# Reading a minibinder interface on a UPF0250 protein

The starting design is a 90-residue minibinder set against the strands of its target, UPF0250 protein A8O14_10930 from Pseudomonadota.

Target sequence: MAEEKSLIEYPSLFPIKVMGKNNPEYLPAIIHIAKQFDPTFDESKVEQRLSKDGNYLGITLPITATSREQLDELYRTLSTHPLVSIVL

Starting binder: SDEDYDLLWFMVKFTGPGLLKIEDGEVRLAPEAKKDRVETTVGELKVILDKLGDDWYRLAFTNYAGKTKFAVFTIDKDDIVVSAEMSSDQ

Here is the predicted structure of the unmutated complex.
Amino acid sequence: MAEEKSLIEYPSLFPIKVMGKNNPEYLPAIIHIAKQFDPTFDESKVEQRLSKDGNYLGITLPITATSREQLDELYRTLSTHPLVSIVL
Amino acid sequence: SDEDYDLLWFMVKFTGPGLLKIEDGEVRLAPEAKKDRVETTVGELKVILDKLGDDWYRLAFTNYAGKTKFAVFTIDKDDIVVSAEMSSDQ
């Protein structure tokens, strides 16, 4: 049986996972982008995790998704940032 | 490469599919995941693990938009990931 695509409900909490090099400008840049796309963004709920040696930083952004268009643009903006390696 | 290993680590750590586990900075393949194919869903991510050979696997994450990131990795005799190469749909 082929798997059906899920339908995202809006608004909803959509945790976006971002990984990049551990650079002091990286976290502030990612938070700034999140606030541009989500006026209700609560940066106190951002989660961070360093790699074992601290060379890479993983960030979970608790975004309130309001439309497919908003998500697509946010994802594109994060994915093209020079300090970002991957967005899931 | 070391960078690809770290990205695999990130995908495992933040998705938590139970197919791979983090132990002291190393990634271990779960015994229950050593099958020809395991499929699961974590939030909005579709996760598929395919066995490609005796010690060789592909882990794929497909997001809400149908975009896929995947790793091809190898394990040692203790099921510890010893190499990984990351890629995406193309």
């Amino acid at each position: 049986m082929a798997e059906e695509k899920s339908l995202i409900e809006y608004p909803s909490l959509f945790p976006i996972k971002v990984m990049g090099k551990n650079n002091p400008e990286y976290l502030p840049a990612i938070i700034h982008i999140a606030k541009q796309f989500d006026p209700t963004f609560d940066e106190s709920k951002v989660e961070q995790r360093l790699s074992k040696d601290g060379n890479y930083l993983g960030i979970t952004l608790p975004i309130t998704a309001t439309s497919r268009e908003q998500l697509d643009e946010l994802y594109r903006t994060l994915s093209t940032h020079p300090l970002v390696s991957i967005v899931l | 490469s070391d960078e690809d290993y770290d990205l695999l680590w990130f995908m495992v750590k933040f998705t938590g599919p139970g197919l791979l586990k983090i132990e002291d900075g190393e990634v271990r393949l779960a015994p229950e995941a050593k099958k020809d194919r395991v499929e699961t869903t974590v939030g909005e991510l579709k996760v598929i693990l395919d066995k490609l050979g005796d010690d060789w696997y592909r882990l794929a994450f497909t997001n809400y938009a149908g975009k896929t990131k995947f790793a091809v990795f190898t394990i040692d005799k203790d099921d510890i990931v010893v190499s990984a190469e990351m890629s995406s749909d193309q």

The binder's first helix lies across target K17, M19, R49 and Y56. Its strands meet target L88, while its loop residue Y64 reaches target L71, D72 and Y75 on a helix.

Every structure and effect on binding here is a model's prediction, presumably reasonable but never measured. Each mutant is made from and compared with the parent, the best design so far; mutations always refer to the binder.

## The first helix

L7Y+F14M is far more likely to bind, by the model, and becomes the parent. Y7 keeps leucine's contact with target M19, trades target I86 for Y56 and S85, and hydrogen-bonds to that serine. The flexible M14 stays against target K17 but loses its backbone hydrogen bond, leaving target R49 and G58 for L88. The pose also shifts, so neither mutation can be credited alone.

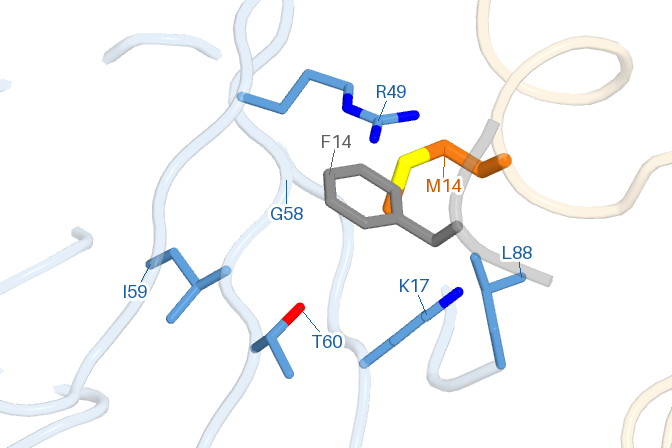
F14M, with the old side chain gray, the new one orange, and target residues including K17, R49 and L88 blue. Throughout, dashed lines are the polar contacts of just the one model drawn; the text follows the consensus of the predictions, so the two can differ.

K13Y+M14R is expected to hurt badly. Y13 rests against target R49, which lysine only grazed. R14 keeps methionine's partners, target K17 and L88, but brings a positive charge close to K17, a plausible source of repulsion.

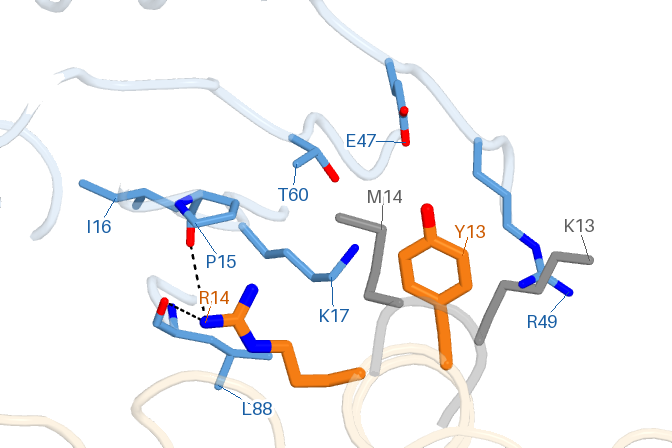
K13Y+M14R near target K17, R49 and L88, with the old binder laid onto the new pose.

With D2H+D6N, modelled binding becomes much less likely. Position 2 hardly reaches target D53 either way. Binder D6, however, hydrogen-bonds to target S51 and N55 and to the backbone of K52, D53 and N55 in the same loop. N6 loses this network, suggesting that an amide replaces the carboxylate poorly despite its similar shape.

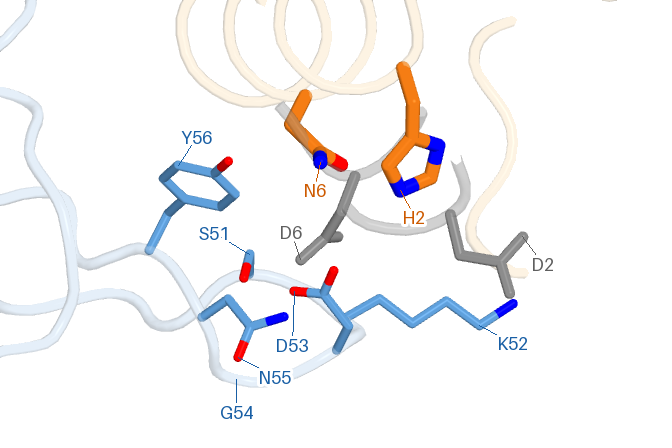
D2H+D6N beside target residues S51 through Y56.

## The sheet and helix around target S85 and Y56

K69Y, on the binder's sixth strand, is expected to hurt this parent. Tyrosine gives up a hydrogen bond to target S85 for one to the V87 backbone and lies against target I86 and L88. Meanwhile, binder E3 and D6 lose packing against target N55, and M14 leaves target L88. Those losses may outweigh the local gain.

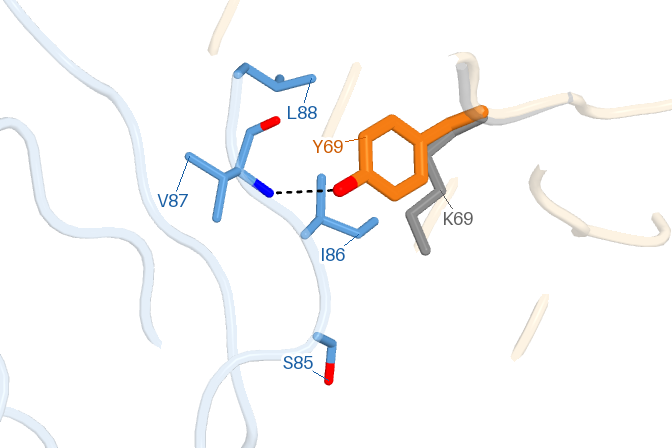
K69Y beside target S85 through L88, with the old binder laid onto the new pose.

The model makes E3W+Y7I far less likely to bind. Position 3 moves from target N55 to Y56. I7 touches target I86 but lacks tyrosine's contacts with target M19, Y56 and S85. Binder D6 also loses hydrogen bonds to the target loop's backbone, so part of the cost may be indirect.

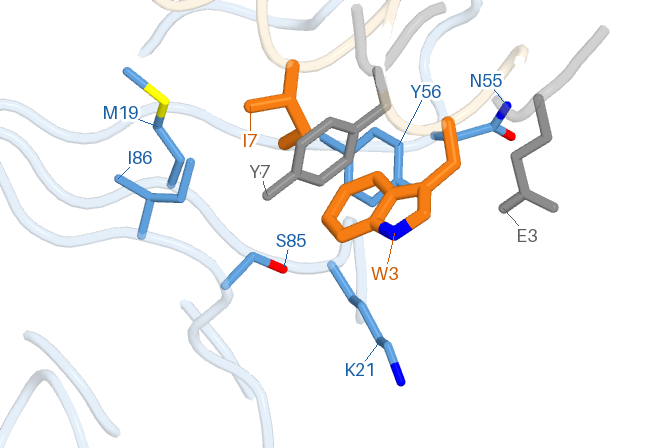
E3W+Y7I with target M19, N55, Y56, S85 and I86.

D6H+F10M leaves predicted binding about the same, and the parent stays. H6 replaces aspartate's network with a hydrogen bond to target D53 and packing against target S51, D53 and Y56. M10 covers part of phenylalanine's patch, including target M19 and Y56. The pose shifts, and the mutations could be individually neutral or could offset each other.

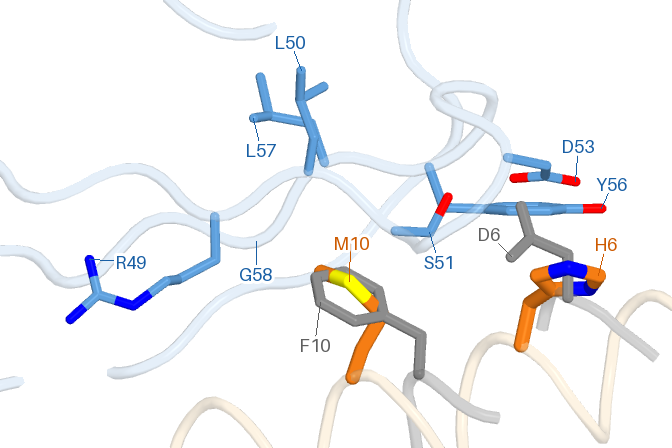
D6H+F10M among target R49, S51, D53 and Y56.

## The binder's loops and their partners

A large drop in the modelled chance of binding follows Y7L+G25Q. In the parent, Y7 hydrogen-bonds to target S85, and the G25 backbone to target K52. The mutant cannot be placed reliably, so its contacts explain nothing. Glycine may permit a loop shape that glutamine resists, but that is conjecture.

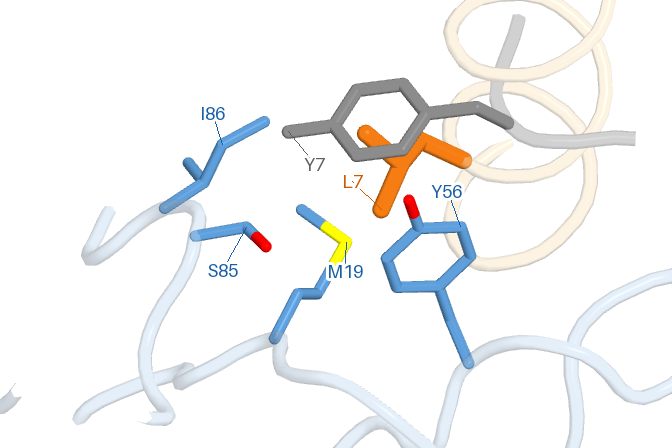
Y7L with target M19, Y56, S85 and I86.

A65L+K69R is less likely to bind, by the model. L65 reaches target Y75, where alanine only brushed target S79. R69 hydrogen-bonds to the backbone of target S85 but loses lysine's packing there. These modest changes do not clearly explain the decline.

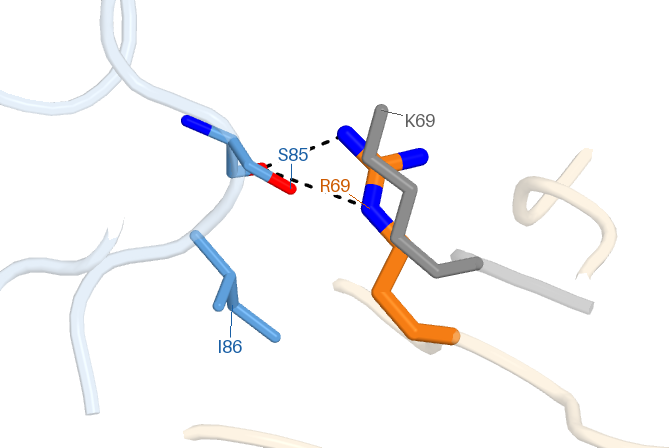
K69R beside target S85 and I86.

E3R+A65S is expected to hurt greatly. It reverses the charge of a residue resting against target N55 and makes a small loop side chain polar. No dependable arrangement of the complex emerges, so the cause remains open.

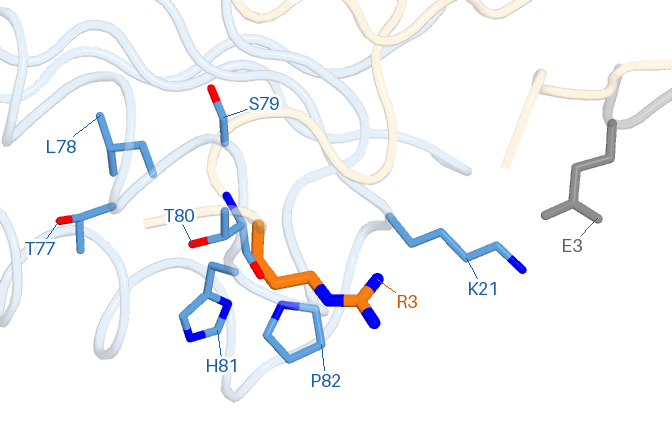
E3R laid onto the earlier design's pose, with target K21 and T77 through P82.

## The surface spanning target M19, I86 and L88

F10L is expected to help and is carried forward. Leucine keeps most of the ring's partners, including target M19, R49 and Y56, while releasing target L50 and G58. Binder M14 gains a backbone hydrogen bond to target K17, and D6 settles against target S51. A smaller hydrophobic side chain may let the helix seat better.

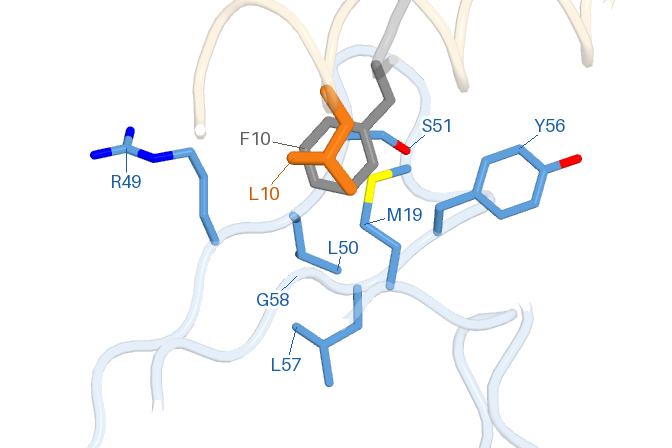
F10L among target M19, R49, S51 and Y56.

On this parent, K69Y makes binding more likely, by the model, and is kept. Lysine here only rests against target I86, with no hydrogen bond to surrender. Tyrosine keeps that contact, adds target L88 and bonds to the target V87 backbone, while binder M11 and F61 also gain contact with L88. The same mutation was unfavorable before F10L, so its value depends on the rest of the design.

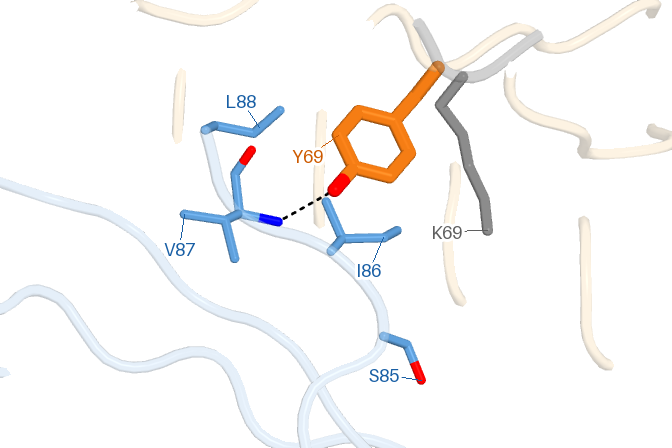
K69Y with target S85, I86, V87 and L88.

L10V lowers the predicted likelihood of binding. Valine still touches target M19, R49 and S51 but no longer reaches Y56. It is shorter than leucine and less suited to a helix, and either property could matter. Position 10 appears to prefer an intermediate size.

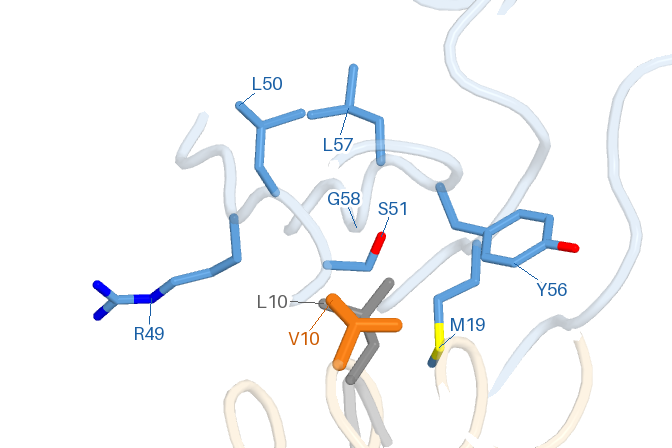
L10V facing target M19, R49, S51 and Y56.

Y7L+F61V is more likely to bind, by the model, and becomes the parent. L7 holds target Y56, S85 and I86 but loses the M19 contact and the S85 hydrogen bond. V61 largely withdraws from target L88. Binder L10 gains target L57 and G58, so reduced bulk may allow a closer fit, though neither mutation is isolated. Tyrosine's hydrogen bond at position 7 is evidently dispensable here.

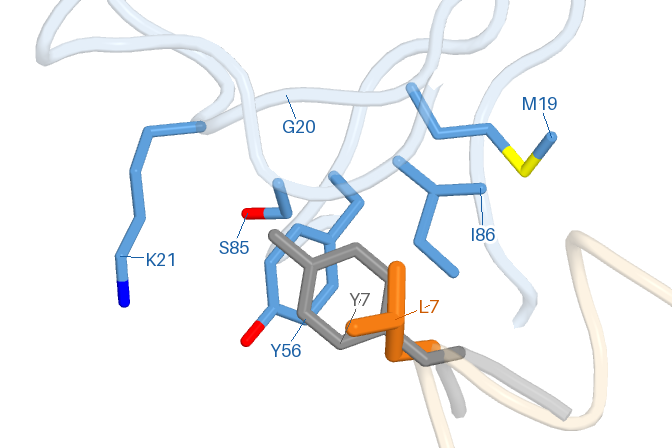
Y7L near target M19, Y56, S85 and I86.

## Charged edges and the patch around target F14 and Y75

K13E+E44V is expected to make little difference and is not kept. E13 turns a like-charge pairing with target R49 into a salt bridge, while V44 touches target F14 as glutamate did. Binder Y64 loses its hydrogen bond and packing with target D72, which may cancel any gain.

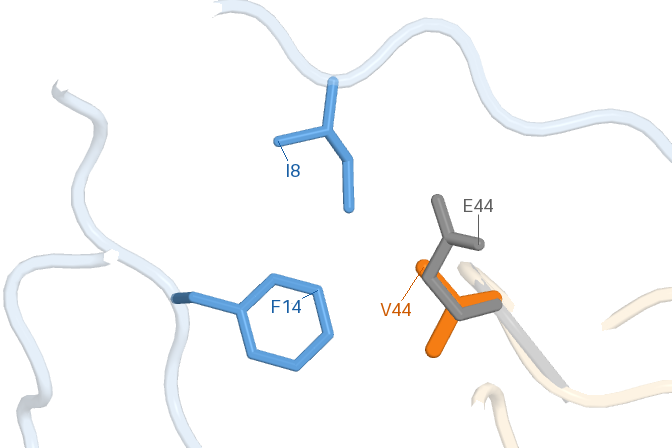
E44V beside target I8 and F14.

E26M+E44L is about as likely to bind as the parent, by the model, and is set aside. L44 adds target I8 to the existing contact with target F14. That extra hydrophobic packing may be balanced by losing the E26 salt bridge to target K52 and the Y64 bond to target D72.

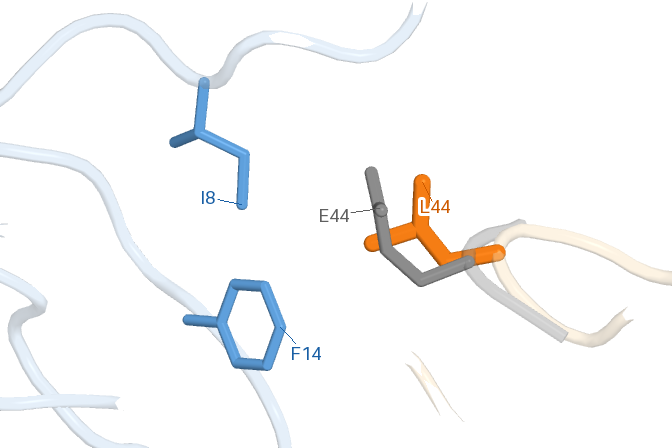
E44L with target I8 and F14.

Predicted binding holds roughly steady with E3H+Y64V, and the parent remains. H3 exchanges a salt bridge with target K21 for a hydrogen bond to target N55. V64 retains target F14 and Y75 and makes a backbone hydrogen bond to target R68, but gives up target I8, L71 and D72. Tyrosine's broad footprint may therefore overstate its importance.

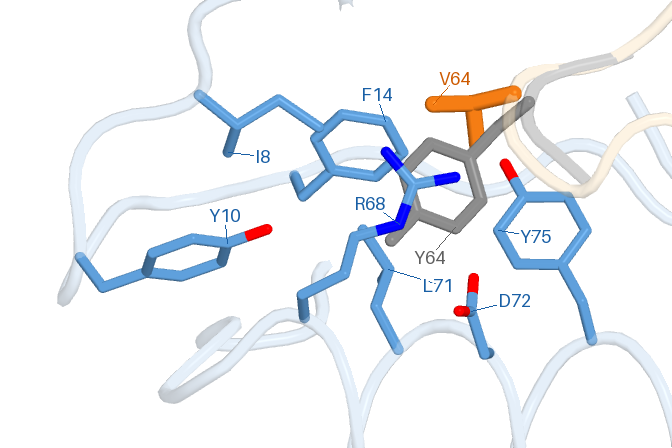
Y64V among target F14, R68, L71, D72 and Y75.

N63Y+Y69W is expected to hurt severely. Y63 gains target F14 and a hydrogen bond to target Y75, but loses asparagine's bond to the target V87 backbone. W69 keeps its own bond to that backbone while shifting from target L88 toward S85. Binder Y64 and A65 also lose packing, suggesting that the larger rings crowd this region.

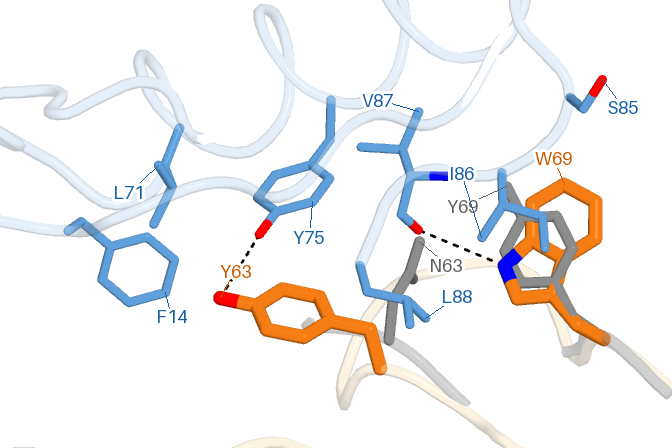
N63Y+Y69W with target F14, Y75 and S85 through L88.

## The whole interface

The best design overall is the Y7L+F61V mutant, which the model finds far more likely to bind than the start. It carries F10L+F14M+F61V+K69Y, with position 7 back at its original leucine.

Final binder: SDEDYDLLWLMVKMTGPGLLKIEDGEVRLAPEAKKDRVETTVGELKVILDKLGDDWYRLAVTNYAGKTYFAVFTIDKDDIVVSAEMSSDQ

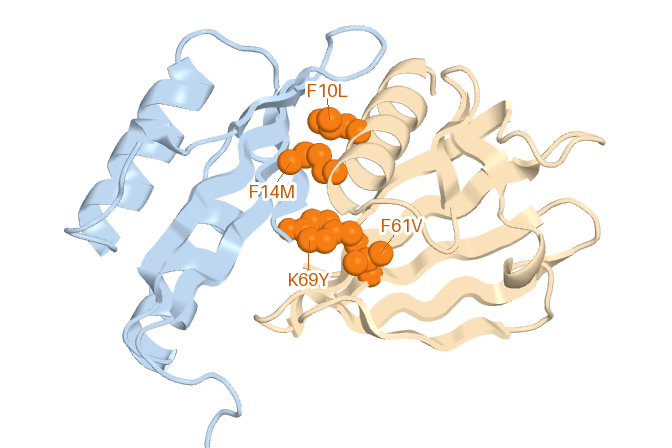
The final complex, with the target pale blue, the binder pale orange and side chains that differ from the start as orange spheres.

The predictions favor a helix with moderately sized hydrophobic side chains over the target's strands: L7 against target Y56 and I86, L10 and M11 against target M19, and M14 beside target K17. Position 6 suits a side chain that can hydrogen-bond to the target loop around D53, as aspartate does. On the binder's sheet, they favor N63 and, once L10 is present, Y69, both bonding to the target V87 backbone and covering target L88. Positions 44 and 64 appear more tolerant, although they change only in paired mutants.

The predictions argue against shrinking position 10 to valine. Less certainly, because the mutations come in pairs, they also disfavor arginine at 14 next to target K17, asparagine at 6, glutamine in place of G25, and enlarging positions 63 and 69 together.